# Mutating a minibinder against an FrmR family regulator

Our target was a DNA-binding transcriptional regulator of the FrmR family, from Bacillaceae.

Target sequence: MKYDDNIKNRMKRIQGQISGVLKMMEEEKDCKDVVTQLSAVKSALDRTSALVVSKNLEACIRQADSDENAEKLINEAVNLLVKSR

Starting binder sequence: PSKKKLDKILKIATILFTLLSLIAKGEDITPEDIDEEVKDAFADDDDDELDDDEKEALKQVIEELQNADLDLDDVEKFAQKAIKKIRKEMKKQ

Folding the sequences together gives this model.
């Protein structure tokens, strides 16, 4: 799958968030503040993962060389979208 | 449908699939989250390809889906129906 700049920029933003959490720990910030930021990082990761799967599904839909192969790839992508565990 | 219209439909579908998968996992989706997903999806265009009425319609649909308390089976059925309709439109090219 080709990953565009939107996805990569989300990951770069998450890297900054993680670095910020580590800095808060080094500065001995309150546990509540650190956990709040960790929750924000987790949410950002979940959203990025959902976007990756959805963009893969979009790519499968756009690639229409044959109905049988496209349907198989699309069904696998839908299963990943809704049943990824 | 034109290439522009099909491209717009696929971007809207990607936004819906992204947000629905998050809703099905128990995430709360705010209007700000929807604005961010729309902005990111259309970021490569100088012009906003969703007008204000389309943005509001999208937000209303997402709010209704979030309030409907959908499970994963419901999201799968929605995705499959949407994909079948999109593929029908693609074959009209």
């Amino acid at each position: 799958m080709k990953y565009d700049d939107n996805i990569k920029n989300r990951m770069k933003r998450i890297q900054g968030q993680i670095s910020g959490v580590l800095k808060m720990m080094e500065e001995e910030k309150d546990c509540k503040d650190v956990v709040t930021q960790l929750s924000a990082v987790k949410s950002a990761l979940d959203r990025t993962s959902a976007l990756v799967v959805s963009k893969n599904l979009e790519a499968c839909i756009r690639q229409a060389d044959s109905d049988e192969n496209a349907e198989k790839l699309i069904n696998e992508a839908v299963n990943l979208l809704v049943k990824s565990r | 449908p034109s290439k522009k219209k099909l491209d717009k439909i696929l971007k809207i579908a990607t936004i819906l699939f992204t947000l629905l998968s998050l809703i099905a996992k128990g995430e709360d989706i705010t209007p700000e989250d929807i604005d961010e997903e729309v902005k990111d999806a259309f970021a490569d265009d100088d012009d906003d390809e969703l007008d204000d009425d389309e943005k509001e319609a999208l937000k209303q649909v997402i709010e209704e889906l979030q309030n409907a308390d959908l499970d994963l089976d419901d999201v799968e059925k929605f995705a499959q129906k949407a994909i079948k309709k999109i593929r029908k439109e693609m074959k009209k090219q």

Every structure and effect here came from comparing computer predictions, and none was measured.

## Ala41His + Gln80Ile

We began with two binder mutations. Ala41, on helix 2, had no steady contact with the target, while Gln80, on helix 4, hydrogen-bonded to target Asn75 and lay against Val78.

Given Ala41His + Gln80Ile, the binder was predicted to bind worse, so the starting design remained the running best. His41 reached target Leu51 and Ser54, and Ile80 shifted to target Glu71 and Ile74. Losing the Asn75 hydrogen bond may have mattered, but contacts along binder helix 1 also changed, leaving the cause open.

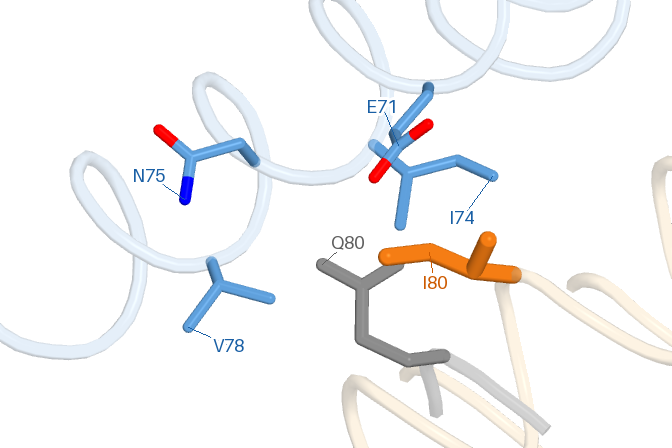
Gln80Ile near target Glu71, Ile74, Asn75 and Val78, with the old side chain gray, the new one orange and target residues blue. Each close-up shows one of several predicted models, with close polar atoms joined by dashes; the text counts only contacts that most of the models share.

## Asp40Ala + Lys84Arg

Binder Asp40 formed a salt bridge with target Arg10 and a backbone hydrogen bond with Asn6. Binder Lys84, on helix 4, had no regular partner.

This variant's affinity was estimated to be far lower than that of the running best. It could not be placed reliably on the target. Removing the acid facing Arg10 was a plausible cause, although the two mutations were not separated.

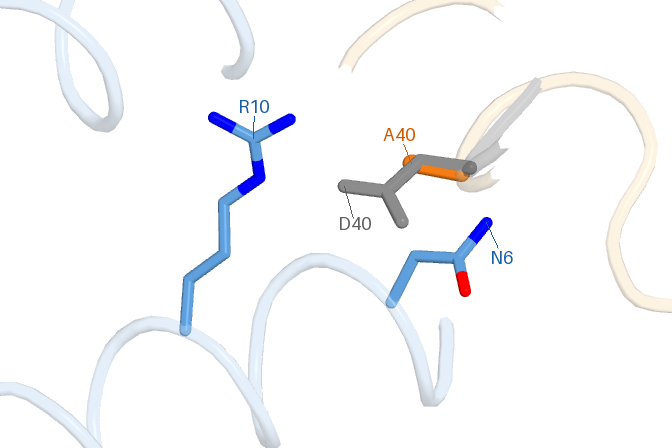
Asp40Ala, overlaid on the earlier design's pose, beside target Asn6 and Arg10.

## Leu22His + Ala79Ile + Gln80Ile

On binder helix 1, Leu22 rested against target Asp46, Arg47 and Ala50. On helix 4, Ala79 grazed target Val78, and Gln80 contacted target Asn75 and Val78.

Following these mutations, the binder was expected to bind much less tightly. No dependable picture of the complex emerged. A polar ring may have fitted poorly in leucine's place, or two branched isoleucines may have crowded the interface.

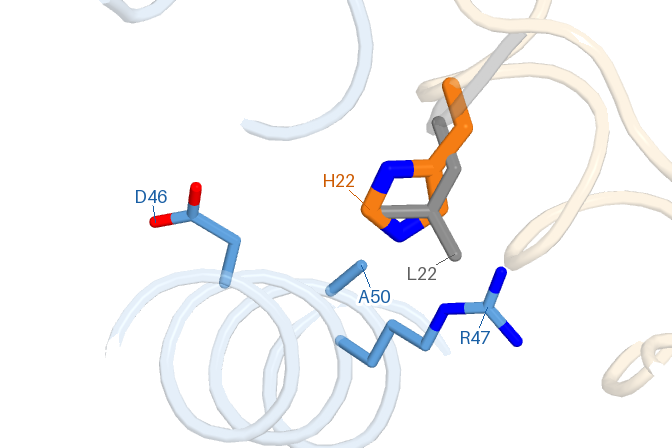
Leu22His beside target Asp46, Arg47 and Ala50.

## Glu64Gln + Glu76Lys

Next, two binder acids were replaced. Glu64, on helix 3, made no lasting target contact, and Glu76, on helix 4, touched target Val82.

The sequence containing Glu64Gln + Glu76Lys bound more loosely in the prediction. Its position on the target was uncertain, so the contacts could not tell us why.

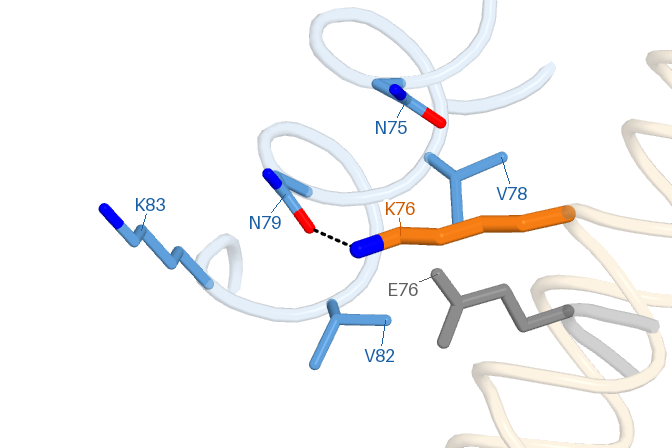
Glu76Lys with target Asn75, Val78 and Val82 among its neighbors.

## Lys25Met + Ala41His + Glu76Lys

Binder Lys25, on helix 1, only brushed target Ser84. Binder Ala41 had no steady partner, and Glu76 lay against target Val82.

Following these three mutations, the complex was computed to be more stable, and this design became the running best. Met25 settled against target Leu81 and Arg85, with a backbone hydrogen bond to the latter. His41 touched target Leu51 and hydrogen-bonded to Ser54, while Lys76 lay along target Asn75 and Val78.

Methionine's flexible, nonpolar chain plausibly suited Leu81. The other two mutations had each appeared in a losing design, but with different companions, so we could not credit Met25 alone.

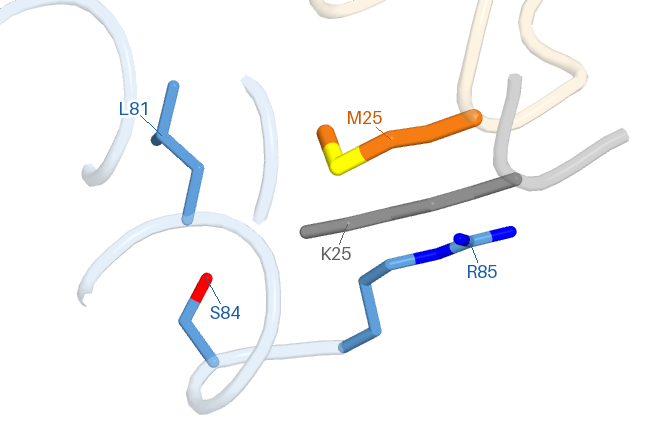
Lys25Met beside target Leu81, Ser84 and Arg85.

## Asp40Glu + Ile83Val

In the new running best, binder Asp40 paired with target Arg10 and also contacted Asn6, Leu51 and Lys55. Ile83, on binder helix 4, sat against target Ile61 and Ile74.

The variant's estimated affinity fell below that of the running best. Glu40 lost the salt bridge and came near the like charge of target Asp4, while the smaller Val83 kept both partners. This suggested that length mattered at position 40 as well as charge, though thinner packing at 83 could have contributed.

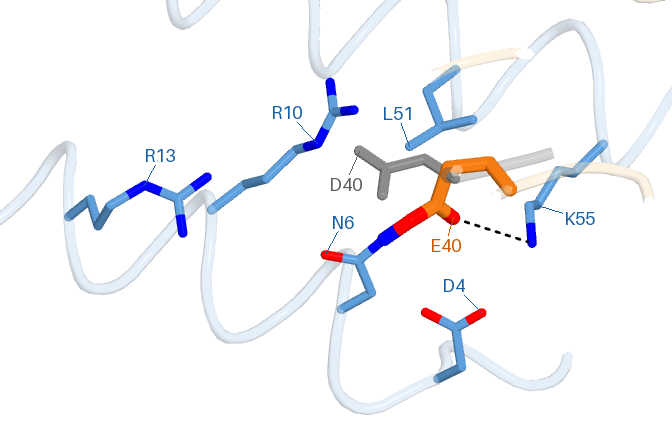
Asp40Glu among target residues including Asp4, Asn6, Arg10 and Lys55.

## Phe17Arg + Leu72Phe

Phe17, on binder helix 1, nestled among target Leu57, Ala77, Val78 and Leu81. Leu72, on binder helix 4, just skimmed target Val78, Val82 and Arg85.

After Phe17Arg + Leu72Phe, the binder was predicted to hold the target far less tightly, and no trustworthy arrangement of the pair was found. The likeliest explanation was the cost of pushing arginine's charge into a hydrophobic patch.

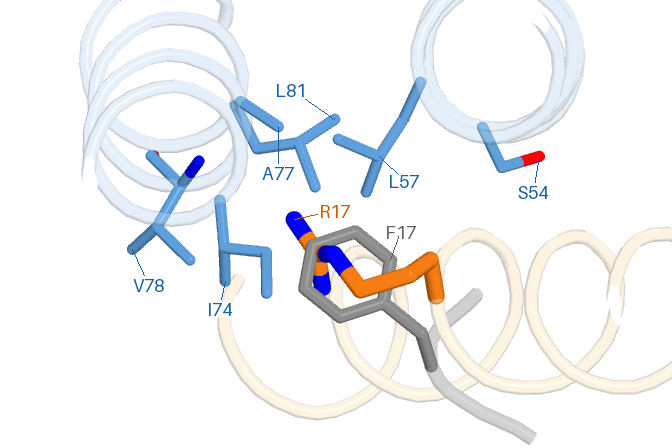
Phe17Arg, superimposed on the earlier design's pose, near target Leu57, Ala77, Val78 and Leu81.

## Gln80Ile + Lys91Arg

By now, binder Gln80 touched target Glu71 and Ile74, hydrogen-bonding to the Glu71 backbone and to Asn75. Farther along helix 4, Lys91 formed a salt bridge with target Asp67.

The sequence containing Gln80Ile + Lys91Arg was modelled as binding more tightly and became the running best. Ile80 gave up the hydrogen bonds but kept the packing, Arg91 kept the bridge, and binder Lys84 gained one with target Glu71. A nonpolar neighbor may have suited target Ile74. Still, Gln80Ile had been in two losing designs, so any benefit seemed to depend on its company.

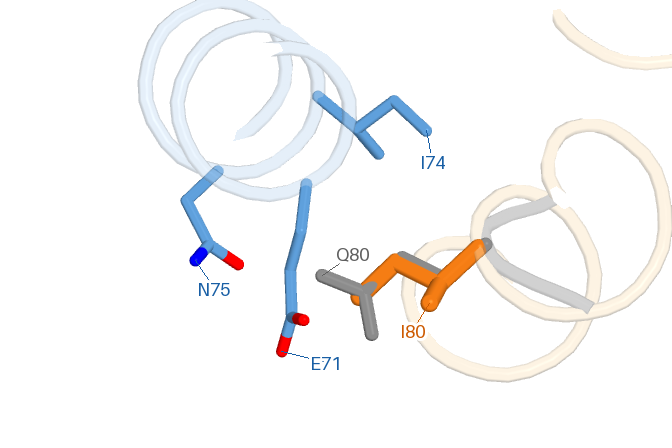
Gln80Ile beside target Glu71, Ile74 and Asn75.

## Asp33Ser + His41Met

Both mutations fell on binder helix 2, where Asp33 made a salt bridge with target Arg47 and His41 leaned on target Leu51.

Given this pair, the binder was expected to bind far worse. Ser33 hardly reached Arg47, and Met41 left Leu51 for target Ser54, Lys55 and Glu58. Binder Phe17 also lost target Leu81. The new contacts probably could not repay the lost charge pair and packing.

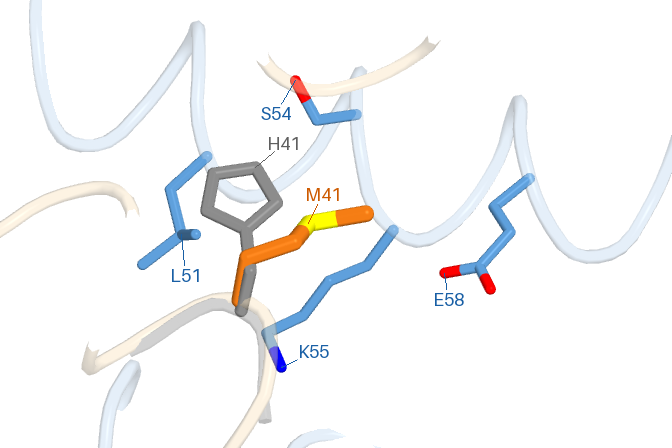
His41Met near target Leu51, Ser54, Lys55 and Glu58.

## Thr14Tyr + Asp44Lys

Thr14, on binder helix 1, contacted target Ser54 and Glu58. Asp44, in a binder loop, grazed target Asn6.

This variant's affinity was estimated to be close to that of the running best, which stayed in place. Tyr14 reached target Leu57 while keeping in touch with Ser54 and Glu58, and Lys44 found no steady partner. Meanwhile, binder Asp7 and Leu10 lost interactions with target Arg62, so gains and losses may have cancelled.

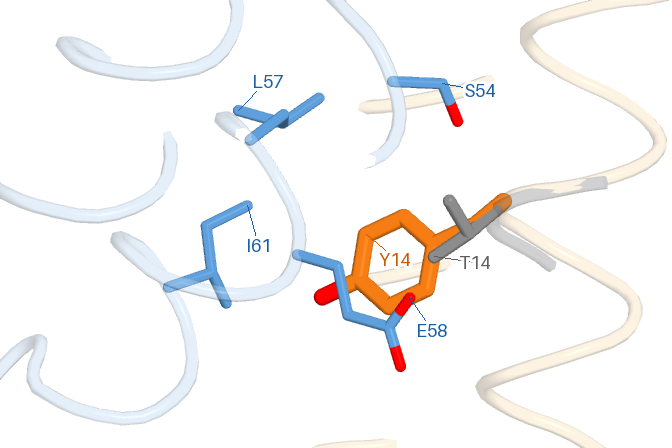
Thr14Tyr beside target Ser54, Leu57, Glu58 and Ile61.

## Asp7Gly + Glu37Tyr

Here, both binder residues made salt bridges: Asp7, on helix 1, with target Arg62, and Glu37, on helix 2, with target Arg10.

Following Asp7Gly + Glu37Tyr, the binder was computed to bind much less tightly. Gly7 made only a backbone hydrogen bond with Arg62, and Tyr37 turned toward target Arg47, Ala50 and Leu51. Losing both bridges was a likely cause, and glycine may also have loosened its helix.

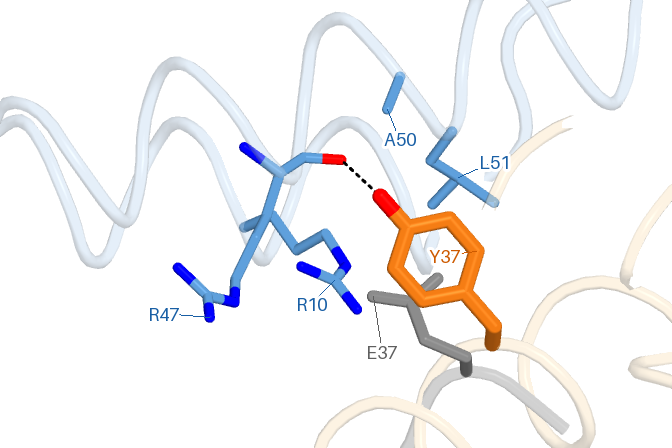
Glu37Tyr near target Arg10, Arg47, Ala50 and Leu51.

## Glu27Met + Asp28Ser + Glu36Ser

In the binder's loop after helix 1, Glu27 hydrogen-bonded to target Ser43 and paired with Arg47, although it sat near the target's acidic Asp46. Binder Asp28 made a backbone hydrogen bond with Arg47, and Glu36, on helix 2, paired with target Arg13.

The sequence containing these mutations was predicted to bind more loosely. Met27 lay against Ser43 and Arg47, Ser28 scarcely met Arg47, and Ser36 hydrogen-bonded to target Arg10. Neutral side chains apparently served this arginine-rich surface less well than acids.

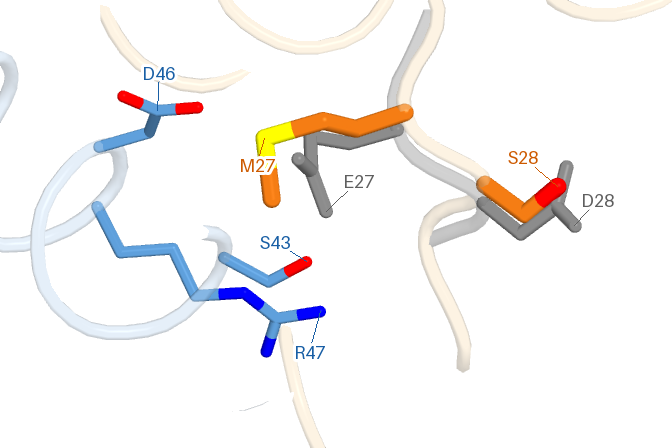
Glu27Met and Asp28Ser beside target Ser43, Asp46 and Arg47.

## Lys5Arg + Asp7Arg

Back on binder helix 1, Lys5 had no consistent target contact, while Asp7 paired with target Arg62.

With Lys5Arg + Asp7Arg, the modelled complex was far less stable. Arg5 still had no partner, and Arg7 lay against Arg62, placing two positive charges together. Turning attraction into repulsion was the most plausible explanation.

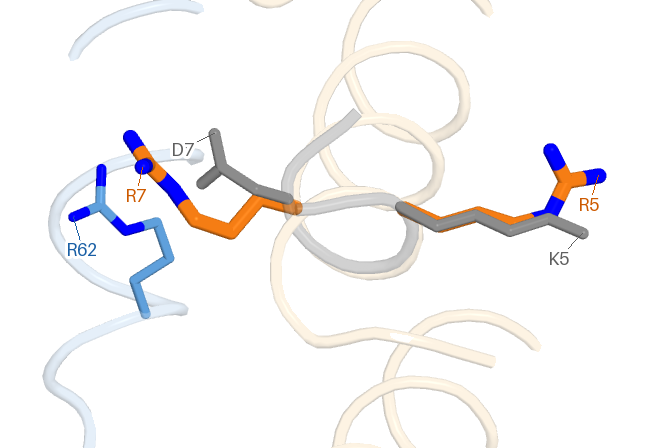
Asp7Arg and Lys5Arg shown with target Arg62.

## Met25Asp + Asp44Tyr

In the running best, binder Met25 touched target Asp46 and Arg85, with a backbone hydrogen bond to Arg85. Binder Asp44 lightly brushed target Asn6.

Given Met25Asp + Asp44Tyr, the binder was predicted to bind far worse. Asp25 did form a salt bridge with Arg85, while Tyr44 made no steady contact. Elsewhere, binder Lys11 lost its bridge to target Glu58, and binder Phe17 lost target Leu81. One new charge pair seemed a poor exchange for nonpolar packing.

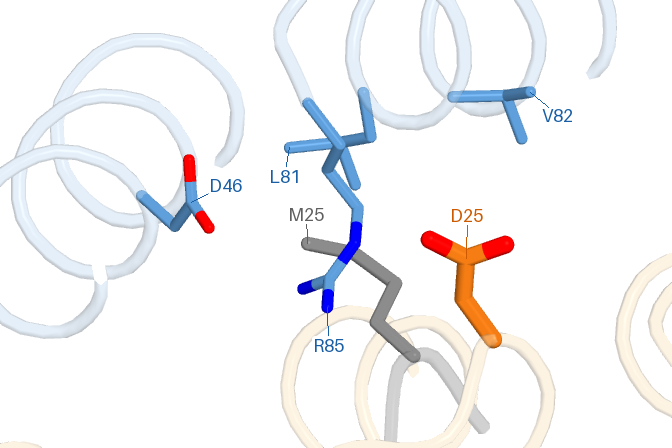
Met25Asp near target Asp46, Leu81, Val82 and Arg85.

## Met25Lys + Glu27Leu + His41Ala

This design restored the binder's original Lys25 and Ala41 and put leucine at 27. Met25 had contacted target Asp46 and Arg85, Glu27 had engaged target Ser43 and Arg47, and His41 had touched target Leu51.

Its affinity was estimated to be far below that of the running best. Lys25 moved to target Val82, Leu27 retained only Ser43, and Ala41 hardly reached target Lys55. Both the reversions and the missing Arg47 bridge could have contributed.

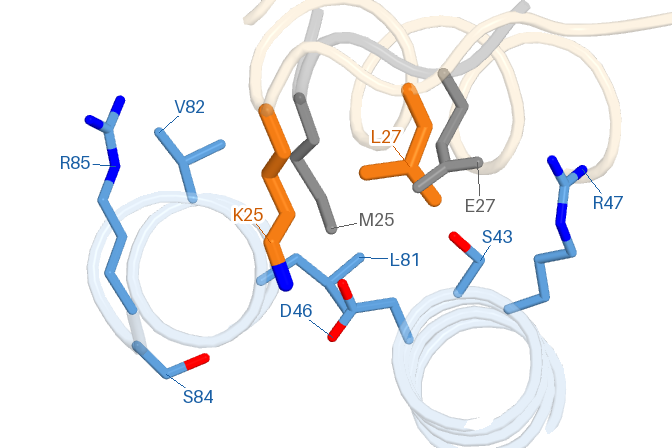
Met25Lys and Glu27Leu among target residues including Ser43, Arg47, Val82 and Arg85.

## Leu72Phe + Lys84Arg

On binder helix 4, Leu72 touched target Val82, while Lys84 lay against target Asp67 and paired with Glu71.

Following Leu72Phe + Lys84Arg, the complex was predicted to be more stable, and both mutations were kept. Phe72 spread across target Val78, Leu81, Val82 and Arg85, Arg84 preserved the Glu71 bridge, and binder Met25 regained target Leu81. The larger ring probably covered this patch more fully. Each mutation had earlier been part of a much poorer design, which strengthened our suspicion of their companions there, Phe17Arg and Asp40Ala.

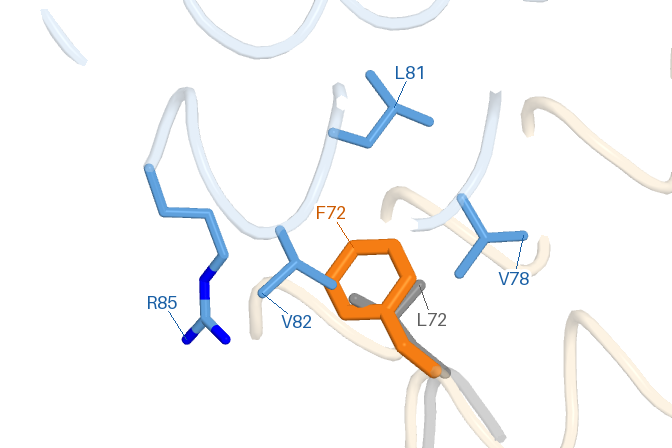
Leu72Phe beside target Val78, Leu81, Val82 and Arg85.

## Lys25Met + Ala41His + Leu72Phe + Glu76Lys + Gln80Ile + Lys84Arg + Lys91Arg

That design was the best overall, with predicted binding far better than at the start.

Final binder sequence: PSKKKLDKILKIATILFTLLSLIAMGEDITPEDIDEEVKDHFADDDDDELDDDEKEALKQVIEELQNADLDFDDVKKFAIKAIRKIRKEMRKQ

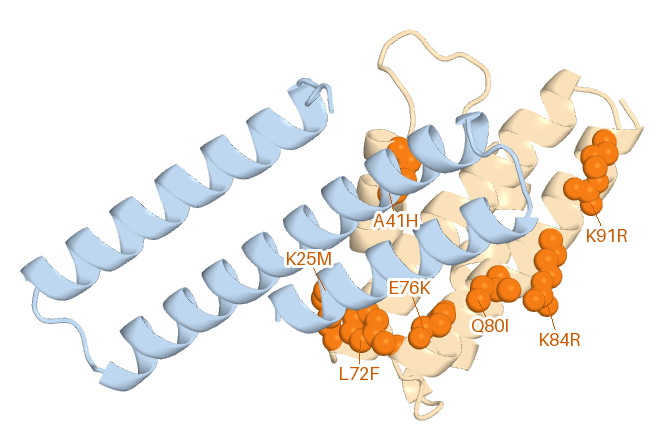
The final complex, with the target pale blue, the binder pale orange and the side chains that differ from the start as orange spheres.

So what did this target want? The predictions favored nonpolar coverage of the target's Val78, Leu81 and Val82, supplied by aromatic rings at binder positions 17 and 72 and methionine at 25. Binder isoleucines at 80 and 83 covered target Ile74, with Leu22 and His41 packing against target Arg47 and Leu51, respectively.

Around that packing, they favored complementary charges: binder acids at 27, 33, 36, 37 and 40 facing target Arg47, Arg13 and Arg10, another at 7 facing target Arg62, and basic residues at 84, 87 and 91 facing target Glu71 and Asp67.

Because mutations always came in groups, each single preference remained an inference. With that caution, the predictions argued against charges at binder positions 17 or 25, a positive residue at 7, lengthening Asp40, and trading the acids that met the target's arginines for neutral side chains.